# Designing an antibody Fv against a LigA domain protein

The target is an extradiol ring-cleavage dioxygenase LigAB LigA subunit domain-containing protein from Bacillales.

Target sequence: MNGYRINKFLFHLSQREEHQLLFLQGDANLFDDYDLEPEEREAILQCSVTRLHQEGVHPLLLMHLSLIHRMDIRELYRQGI

Starting design, numbered sequentially along each chain: VH: EVQLVESGGGLIQPGGSLRLSCVVSGFYLIVVDMSWIRQAPGKGLEWVSVIERFGTTSYADSVKGRFTISRDSSQNTLYLQMNSLRAEDTAVYYCARLVFGVPAWGQGTLVTVSS VL: DIQMTQSPSPLSASVGDRVTITCQASQDISNYLNWYQQKPGKAPKLLIHDATSLQAGVPSRFSGSGSGTDFTFTISSLQPEDIATYYCQQNYDTRATFGGGTKVEIK

Modelled complex:
Amino acid sequence: MNGYRINKFLFHLSQREEHQLLFLQGDANLFDDYDLEPEEREAILQCSVTRLHQEGVHPLLLMHLSLIHRMDIRELYRQGI
Amino acid sequence: EVQLVESGGGLIQPGGSLRLSCVVSGFYLIVVDMSWIRQAPGKGLEWVSVIERFGTTSYADSVKGRFTISRDSSQNTLYLQMNSLRAEDTAVYYCARLVFGVPAWGQGTLVTVSS
Amino acid sequence: DIQMTQSPSPLSASVGDRVTITCQASQDISNYLNWYQQKPGKAPKLLIHDATSLQAGVPSRFSGSGSGTDFTFTISSLQPEDIATYYCQQNYDTRATFGGGTKVEIK
Repeated sequence: MNGYRINKFLFHLSQREEHQLLFLQGDANLFDDYDLEPEEREAILQCSVTRLHQEGVHPLLLMHLSLIHRMDIRELYRQGI
Repeated sequence: EVQLVESGGGLIQPGGSLRLSCVVSGFYLIVVDMSWIRQAPGKGLEWVSVIERFGTTSYADSVKGRFTISRDSSQNTLYLQMNSLRAEDTAVYYCARLVFGVPAWGQGTLVTVSS
Repeated sequence: DIQMTQSPSPLSASVGDRVTITCQASQDISNYLNWYQQKPGKAPKLLIHDATSLQAGVPSRFSGSGSGTDFTFTISSLQPEDIATYYCQQNYDTRATFGGGTKVEIK
């Protein structure tokens, strides 16, 4: 498992509302351009915080993932993505 | 492209059991709410069950205790286990992603409960 | 459960007529209401989301209005291809309850 690629993905997810929308929609293109392995994708999709931390993911990015995972998608639409 | 394909419908006697499957492609079902909707012949649409993205399940009163919704993220498949089937359960069953702004429906699978 | 009461059912109109369908929720659902079109043998097709927002590719003769408990769906000029059953569906909670449907027929 490559913590650098996971950290890069999670950093972009935390900064980019368009990526947050893809995440909340479950869009198949969510991981395009990130070279993530199936196990890494599954851990992100399930918000497997303990496993991701063991693999070297930064604690701040894990906090952001957890917050995004609980967002109401309607809030993104209301903000005018 | 987003696709939902239901299967497992058929003819069954009252009291019998069936398991419906819905294989999805084009999205990850584990992060969205997934629903079963049914339509009896000549009748309207009826919500049956939902599994929410956090794993919480809910059921219409008419099926509670008899039906179980579940999912398998590795196979990207949604399930509906139907037990103690009754004549009033006769319907086309649709698998649906009712995510705000991008809904998707399967074409349905027919369940007929008849003596 | 949030009950959705839809009227009229059924409805007959002529080509070119203005068609109006109403939907009433048993509680305030803000603007979280969808309108679906269903033709025989087909899955429902979403026309309008959030009470007023037209889905991409849906003709402009379809419109929706309302908020809270009272919602209206309008076809400004009925076309032969609009023969279908129309449903409202609340999207306020995950128990996605539907109205009883309005079958639109040509006279």

All structures and binding effects described here are predicted by computation rather than measured in a laboratory.

## Trial 1: VH Val102 to Lys

VH Val102, in CDR-H3, rests against target Gln25. Compared with the starting design, the Lys variant shows a predicted gain in affinity and becomes the working design. Lys only grazes Gln25, so the contacts do not explain the gain.

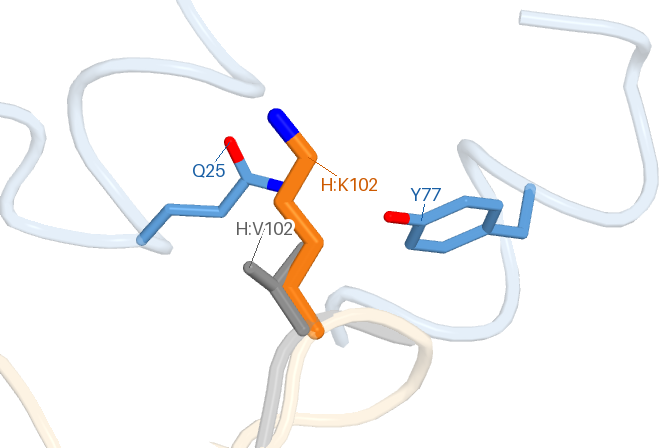
VH Val102 to Lys beside target Gln25 and Tyr77, with the old side chain gray, the new one orange and target residues blue. Dashes in these pictures mark polar contacts in a single prediction; the text follows the consensus of the predictions, so the two can differ.

## Trial 2: VH Ile30 to Glu and Arg53 to Asn

VH Ile30, in CDR-H1, brushes target Leu45 and Gln46, while VH Arg53, in CDR-H2, hydrogen-bonds to the backbone of target His69. Together the changes are predicted to be strongly destabilizing for binding and are dropped. No reliable pose emerges. Asn may be too short to reach that backbone, or Glu may suit the nearby leucine poorly.

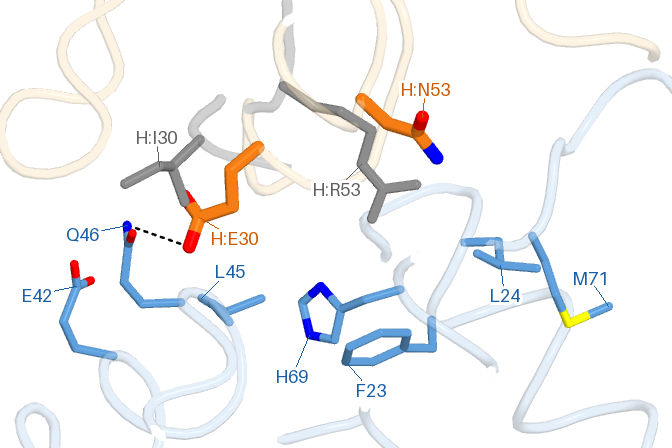
VH Ile30 to Glu and Arg53 to Asn near target Leu45, Gln46 and His69.

## Trial 3: VH Phe27 to Tyr, Arg53 to Gln and Gly101 to Met

VH Phe27 skims target Gln25, Gly26 and Ala28, VH Arg53 bonds to target His69, and VH Gly101 grazes target Tyr77. Modelled association is heavily disfavored relative to the working design, which stands. The variant cannot be placed with confidence. Lost charge at VH 53 and added bulk at VH 101 are both plausible causes.

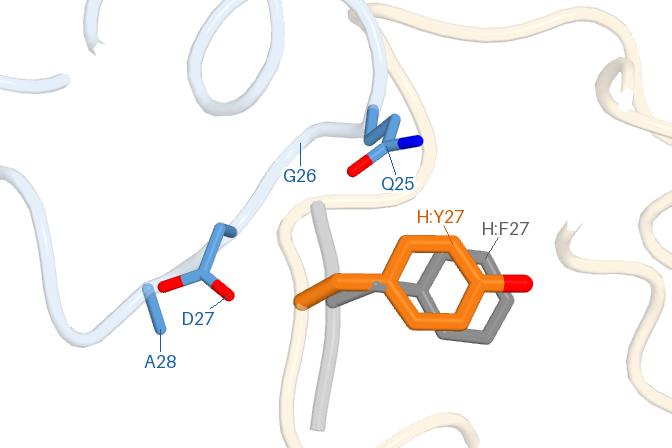
VH Phe27 to Tyr beside target Gln25 through Ala28.

## Trial 4: VH Tyr28 to Leu, Arg53 to Glu and Phe54 to Ser

VH Tyr28 shares a backbone hydrogen bond with target Gly26 and lies against it and target Asp27, Ala28, Phe31 and Leu45. VH Arg53 bonds to target His69, and VH Phe54 covers target His69 and Arg70. The variant is expected to bind far less tightly and is discarded. Its pose is uncertain, but removing two aromatic rings and reversing a charge could weaken both loops' hold.

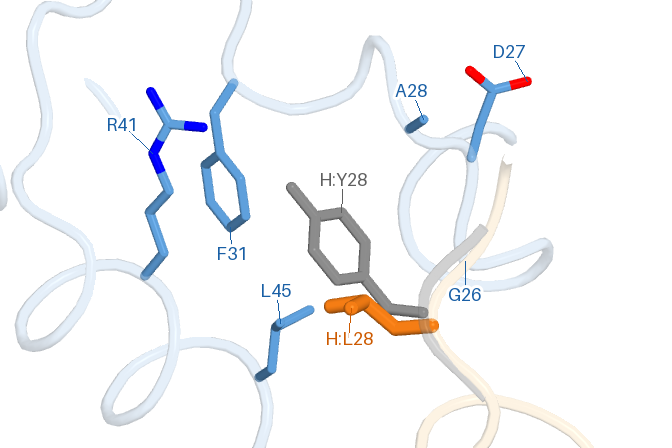
VH Tyr28 to Leu, laid onto the earlier design's pose, near target Gly26, Phe31 and Leu45.

## Trial 5: VH Gly26 to Gln, Phe54 to Tyr and Gly101 to Val

VH Gly26 bonds backbone to backbone with target Ala28, VH Phe54 covers target His69 and Arg70, and VH Gly101 grazes target Tyr77. The changes weaken the predicted association and are not kept. VH Gln26 preserves its bond, VH Tyr54 adds bonds to the backbone of target His69 and Arg70, and VH Val101 meets target Gln25. Replacing flexible glycines may cost more than these contacts repay.

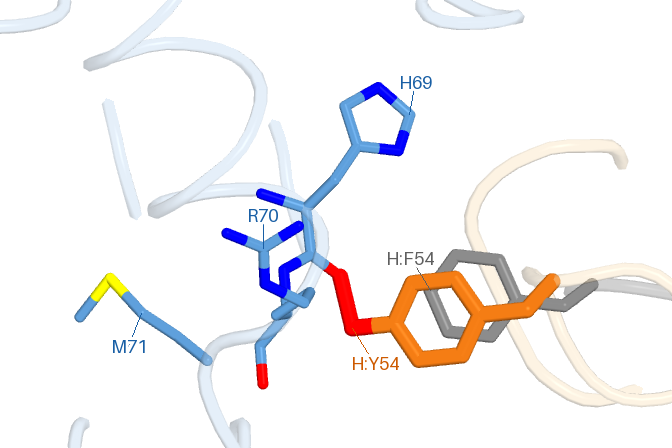
VH Phe54 to Tyr beside target His69, Arg70 and Met71.

## Trial 6: VH Phe54 to His, Val99 to Thr and Lys102 to Gly

VH Phe54 lies on target His69 and Arg70, while VH Val99 and, faintly, Lys102 touch target Gln25. Once changed, the binder is predicted to grip about as tightly, so the working design stays. VH His54 hydrogen-bonds to target His69, VH Thr99 meets target Ile73, and VH Gly102 makes no lasting contact. Gains and losses may cancel.

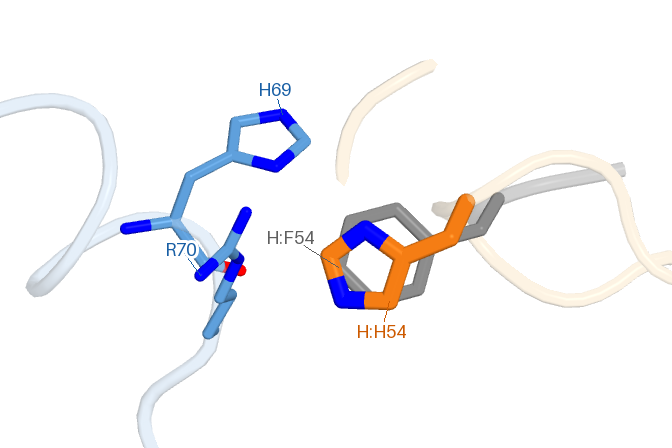
VH Phe54 to His beside target His69 and Arg70.

## Trial 7: VH Arg97 to Gln and Val99 to Thr

In CDR-H3, Arg97 brushes target Gln25 and Val99 presses against it. The variant shows a computed gain in affinity and becomes the working design. VH Gln97 has no steady partner, while VH Thr99 again meets target Ile73. Thr, shaped like Val but more polar, may seat the loop better, although neither change is tested alone.

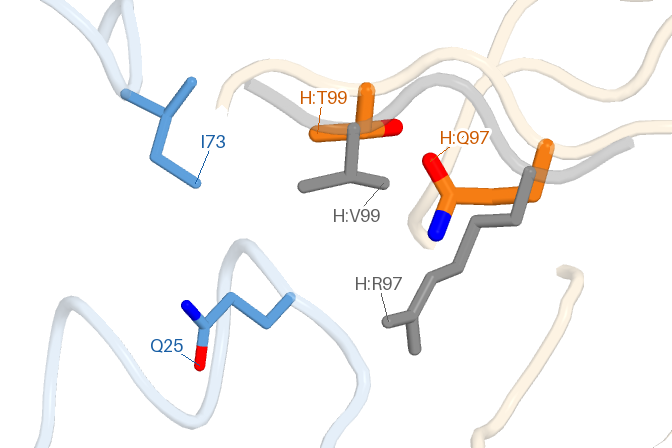
VH Arg97 to Gln and Val99 to Thr near target Gln25 and Ile73.

## Trial 8: VH Phe27 to Leu and Phe100 to Trp

VH Phe27 skims target Gln25, Gly26 and Ala28, and VH Phe100 rests on target Arg74 and Tyr77. The pair is predicted to destabilize binding and is set aside. VH Leu27 keeps the same light contacts, and VH Trp100 also reaches target Ile73. The larger ring may crowd this helix, but the contacts show no clear cause.

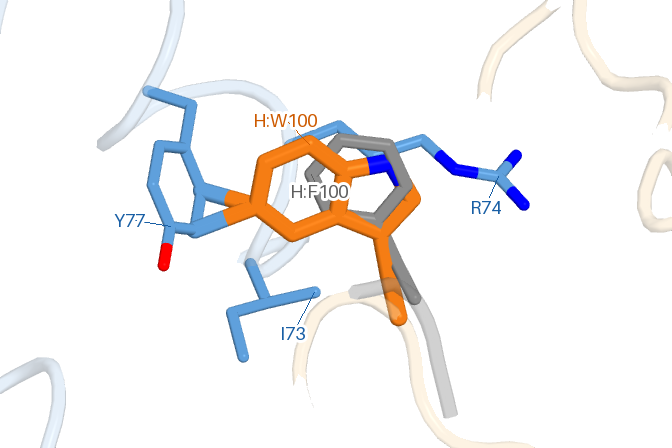
VH Phe100 to Trp beside target Ile73, Arg74 and Tyr77.

## Trial 9: VH Val31 to Ile and Phe100 to Gly, VL Asn91 to Phe

VH Val31 touches target Leu45, and VH Phe100 rests on target Arg74 and Tyr77. VL Asn91, in CDR-L3, bonds through its backbone to Arg74. Modelled association is favored over the working design, and all three changes carry forward.

VH Ile31 spans target Phe23, Leu24 and Leu45, and the VH Gly100 backbone bonds to target Gln25. VL Phe91 keeps the bond to target Arg74 and also leans on it. New hydrogen bonds join VH Tyr28 to target Arg41 and VL Tyr32 to target Glu75, though VH Tyr28 and Phe54 lose some packing. Ile probably fills its hydrophobic patch better, and the new VL ring may take over from the lost VH ring.

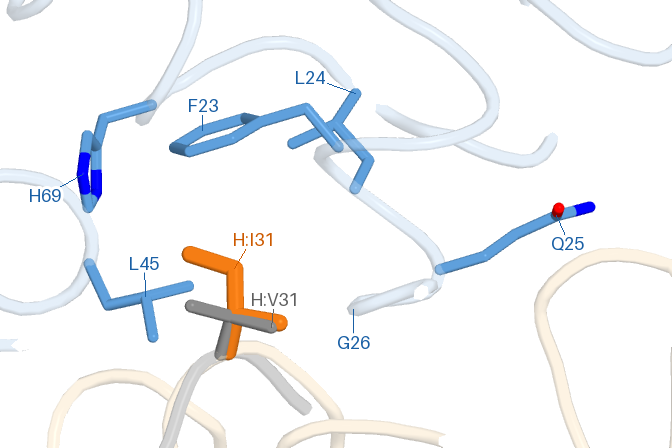
VH Val31 to Ile among target Phe23, Leu24 and Leu45.

## Trial 10: VH Arg53 to Tyr

VH Arg53 now bonds to the backbone of target His69 and Met71. The Tyr variant is predicted to bind much less tightly and is rejected. No dependable pose results, and this time the position alone is responsible. Backbone carbonyls near a helix end welcome a flexible, positively charged donor, which a rigid, neutral ring probably cannot replace.

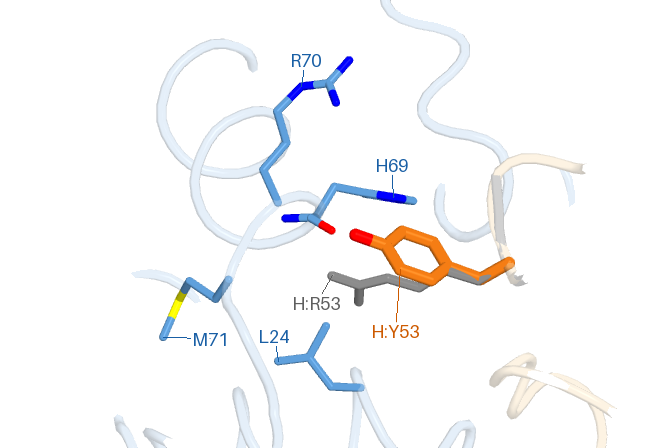
VH Arg53 to Tyr, laid onto the earlier design's pose, near target His69 and Met71.

## Trial 11: VH Tyr28 to Asn and Gly100 to Phe

VH Tyr28 bonds to target Gly26 and Arg41 and nestles against target Ala28, Phe31 and Leu45, while VH Gly100 bonds to target Gln25. The changes greatly weaken the computed association and are dropped. The pose is unresolved. Asn is probably too small and polar for this patch, and the restored Phe may compete with VL Phe91.

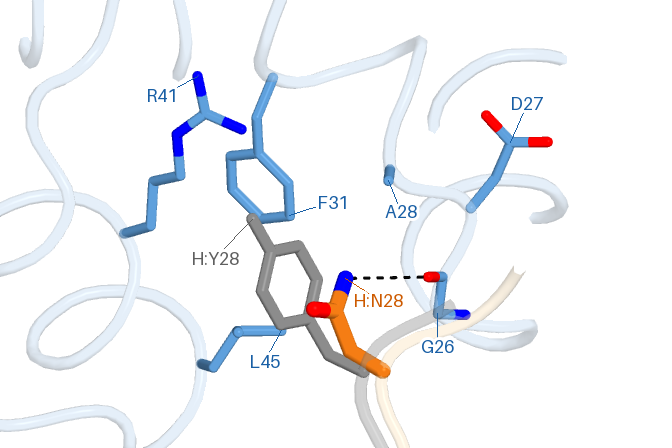
VH Tyr28 to Asn near target Phe31, Arg41 and Leu45.

## Trial 12: VH Leu29 to Ile and Gln97 to Arg, VL Asp50 to Gly

Neither VH residue holds a steady target contact, while VL Asp50, in CDR-L2, lies against target Tyr77. With these changes the binder is expected to grip more tightly, and it becomes the working design.

The restored VH Arg97 leans on target Gln25 and bonds to its backbone, while VH Ile29 and VL Gly50 make no lasting contact. VH Arg53 trades target Met71 for fuller contact with His69, and VH Thr99 meets target Arg74. Bonds from VH Gly100 and VL His49 lapse. Since both removing and restoring Arg97 accompany gains, its value may depend on its surroundings, or the other changes may be responsible.

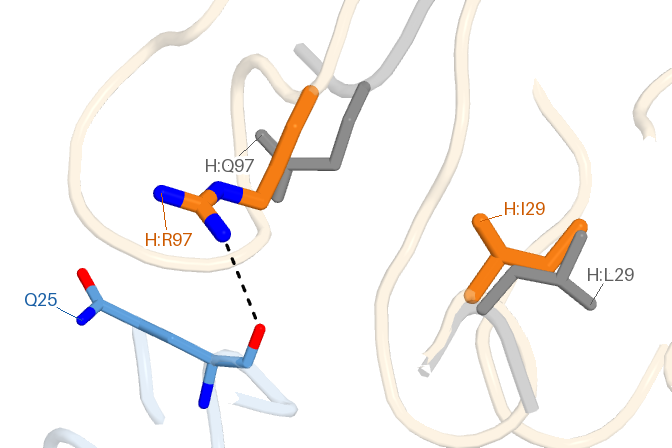
VH Leu29 to Ile and Gln97 to Arg with target Gln25.

## Trial 13: VH Ile30 to Val, VL Ser30 to Leu

VH Ile30 grazes target Leu45, and VL Ser30, in CDR-L1, grazes target Arg78. The variant shows essentially no change in predicted affinity and is not adopted. Val settles against Leu45, the new Leu finds no partner, and VL Tyr32 loses packing with target Glu75. Both changed positions appear peripheral.

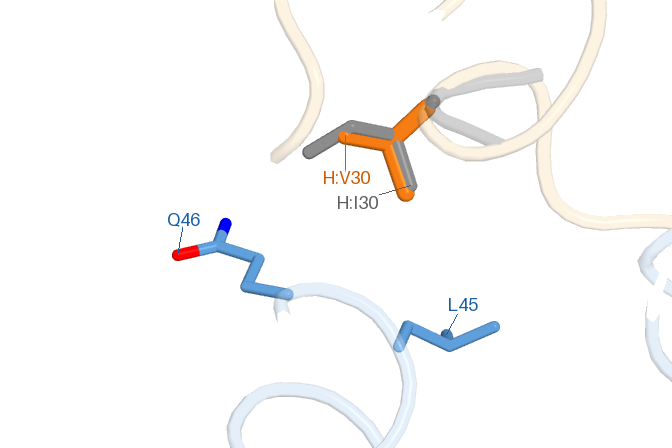
VH Ile30 to Val beside target Leu45 and Gln46.

## Trial 14: VH Arg53 to Lys and Phe54 to Ile

Both residues lie against target His69, with VH Arg53 also hydrogen-bonding to it. The pair is computed to be neutral for binding, and the working design stands. Lys keeps the bond to the backbone, VH Ile54 loses contact, and VH Ile31 trades target Leu24 for His69. Another long, positive side chain apparently serves in place of Arg.

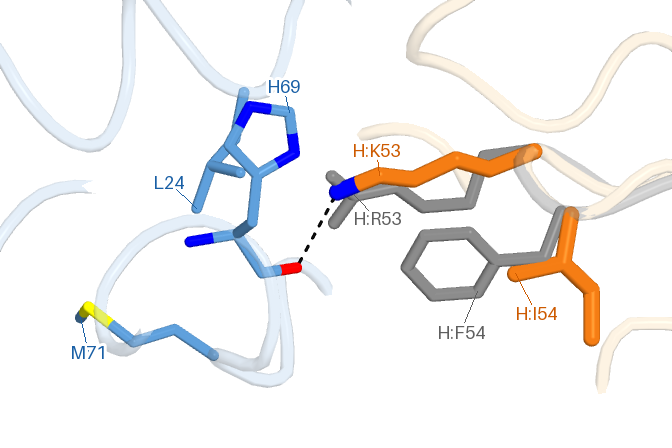
VH Arg53 to Lys and Phe54 to Ile near target Leu24, His69 and Met71.

## Trial 15: VH Arg53 to Ile, VL Phe91 to Ser and Thr94 to Ser

VH Arg53 holds target His69, VL Phe91 lies across target Arg74, Tyr77 and Arg78, and VL Thr94 brushes Arg74. Predicted association is strongly disfavored, and the changes are discarded. No trustworthy pose is found. The Ile side chain cannot hydrogen-bond and Ser lacks the ring's surface, so two anchors may fail together.

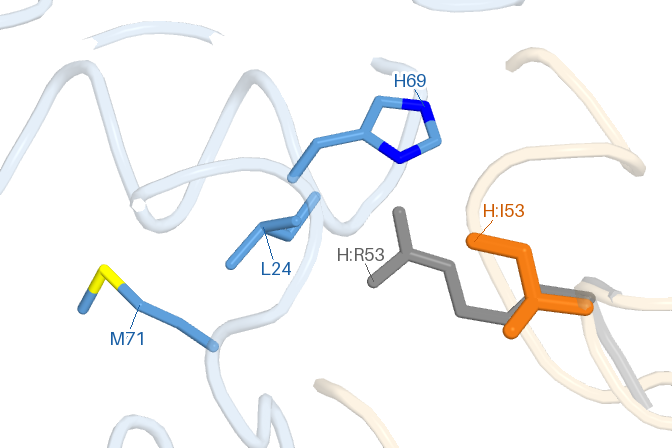
VH Arg53 to Ile, laid onto the earlier design's pose, near target His69 and Met71.

## Trial 16: VH Tyr28 to Ile, Ile31 to Leu and Pro103 to Ala

VH Tyr28 and Ile31 cover the patch around target Leu45, with Tyr bonding to target Arg41, while VH Pro103 rests on target Tyr77. The variant is modelled to bind far less tightly and is not kept.

VH Ile28 retains broad packing but loses the Arg41 bond, VH Leu31 trades target Leu24 for Gly26, and VH Ala103 disengages. The backbone bond from VH Gly26 to target Ala28 also disappears. Despite new bonds elsewhere, hydrophobic contact alone seems insufficient to seat CDR-H1.

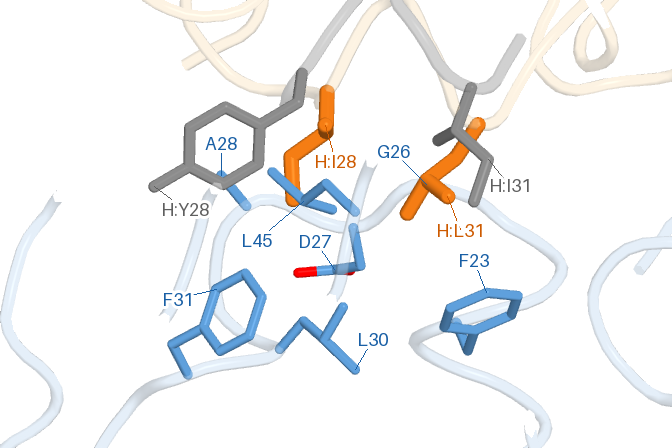
VH Tyr28 to Ile and Ile31 to Leu near target Phe23, Phe31 and Leu45.

## Trial 17: VH Val32 to Ile

VH Val32, in CDR-H1, sits against target Gln25. The change weakens the predicted association, so Val stays. Ile still touches Gln25, but packing is lost between VH Arg97 and that residue, VH Arg53 and target His69, and VL Tyr32 and target Glu75. The extra carbon probably displaces neighbors in a snug site.

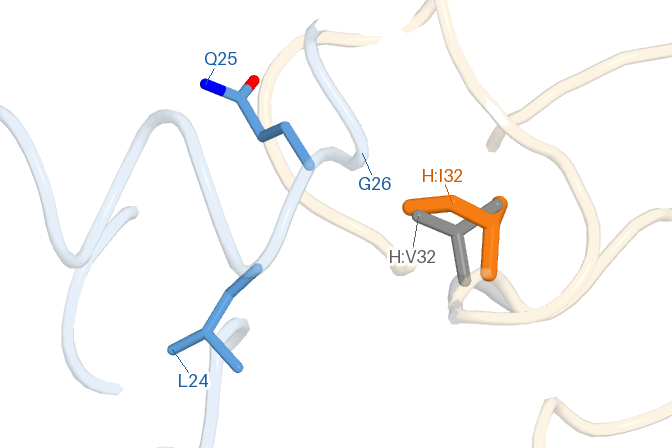
VH Val32 to Ile beside target Leu24, Gln25 and Gly26.

## Trial 18: VH Ile30 to Val and Phe54 to Thr

VH Ile30 brushes target Leu45, and VH Phe54 rests on target His69. Once changed, the binder is expected to grip about as tightly, and the working design is retained. Val keeps the light touch while Thr loses contact, again suggesting that this ring contributes little.

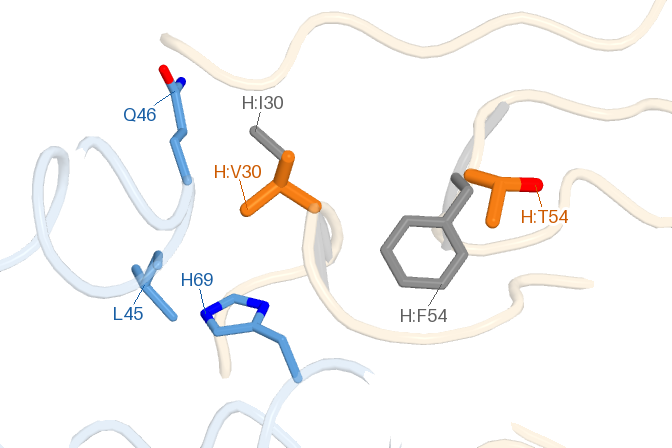
VH Ile30 to Val and Phe54 to Thr near target Leu45, Gln46 and His69.

## The final design

The best design comes from trial 12 and is predicted to bind far better than the start, with a confidently modelled interface. It carries VH Leu29 to Ile, Val31 to Ile, Val99 to Thr, Phe100 to Gly and Val102 to Lys, with VL Asp50 to Gly and Asn91 to Phe.

Final sequence: VH: EVQLVESGGGLIQPGGSLRLSCVVSGFYIIIVDMSWIRQAPGKGLEWVSVIERFGTTSYADSVKGRFTISRDSSQNTLYLQMNSLRAEDTAVYYCARLTGGKPAWGQGTLVTVSS VL: DIQMTQSPSPLSASVGDRVTITCQASQDISNYLNWYQQKPGKAPKLLIHGATSLQAGVPSRFSGSGSGTDFTFTISSLQPEDIATYYCQQFYDTRATFGGGTKVEIK

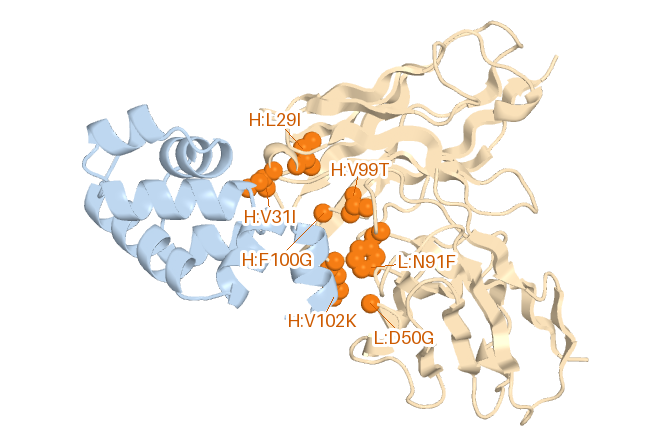
The final complex, with the target pale blue, the binder pale orange and side chains that differ from the start as orange spheres.

## What this target wants from a binder

The predictions favor a CDR-H1 that bonds to the backbone of target Gly26 and Ala28 and covers the hydrophobic patch around target Leu45. VH Tyr28 supplies both a ring and a hydrogen bond, VH Ile31 supplies branched bulk, and VH 32 prefers compact Val to Ile. At target His69, they favor a long, positive donor at VH 53, either Arg or Lys.

Along the helix bearing target Arg74, Tyr77 and Arg78, the favored design places aromatic VL Tyr32 and Phe91, supported by VH Thr99, Lys102 and Pro103. Lys102, the only favorable change tested alone, ends up against target Tyr77 with its backbone bonded to target Gln25.

VH 54 and VL 30 tolerate some variety, and VH 30 accepts Val. The predictions discourage neutral or acidic residues at VH 53 and, on evidence from combined changes only, replacing VH Tyr28 or adding bulk at VH Gly100 and Gly101.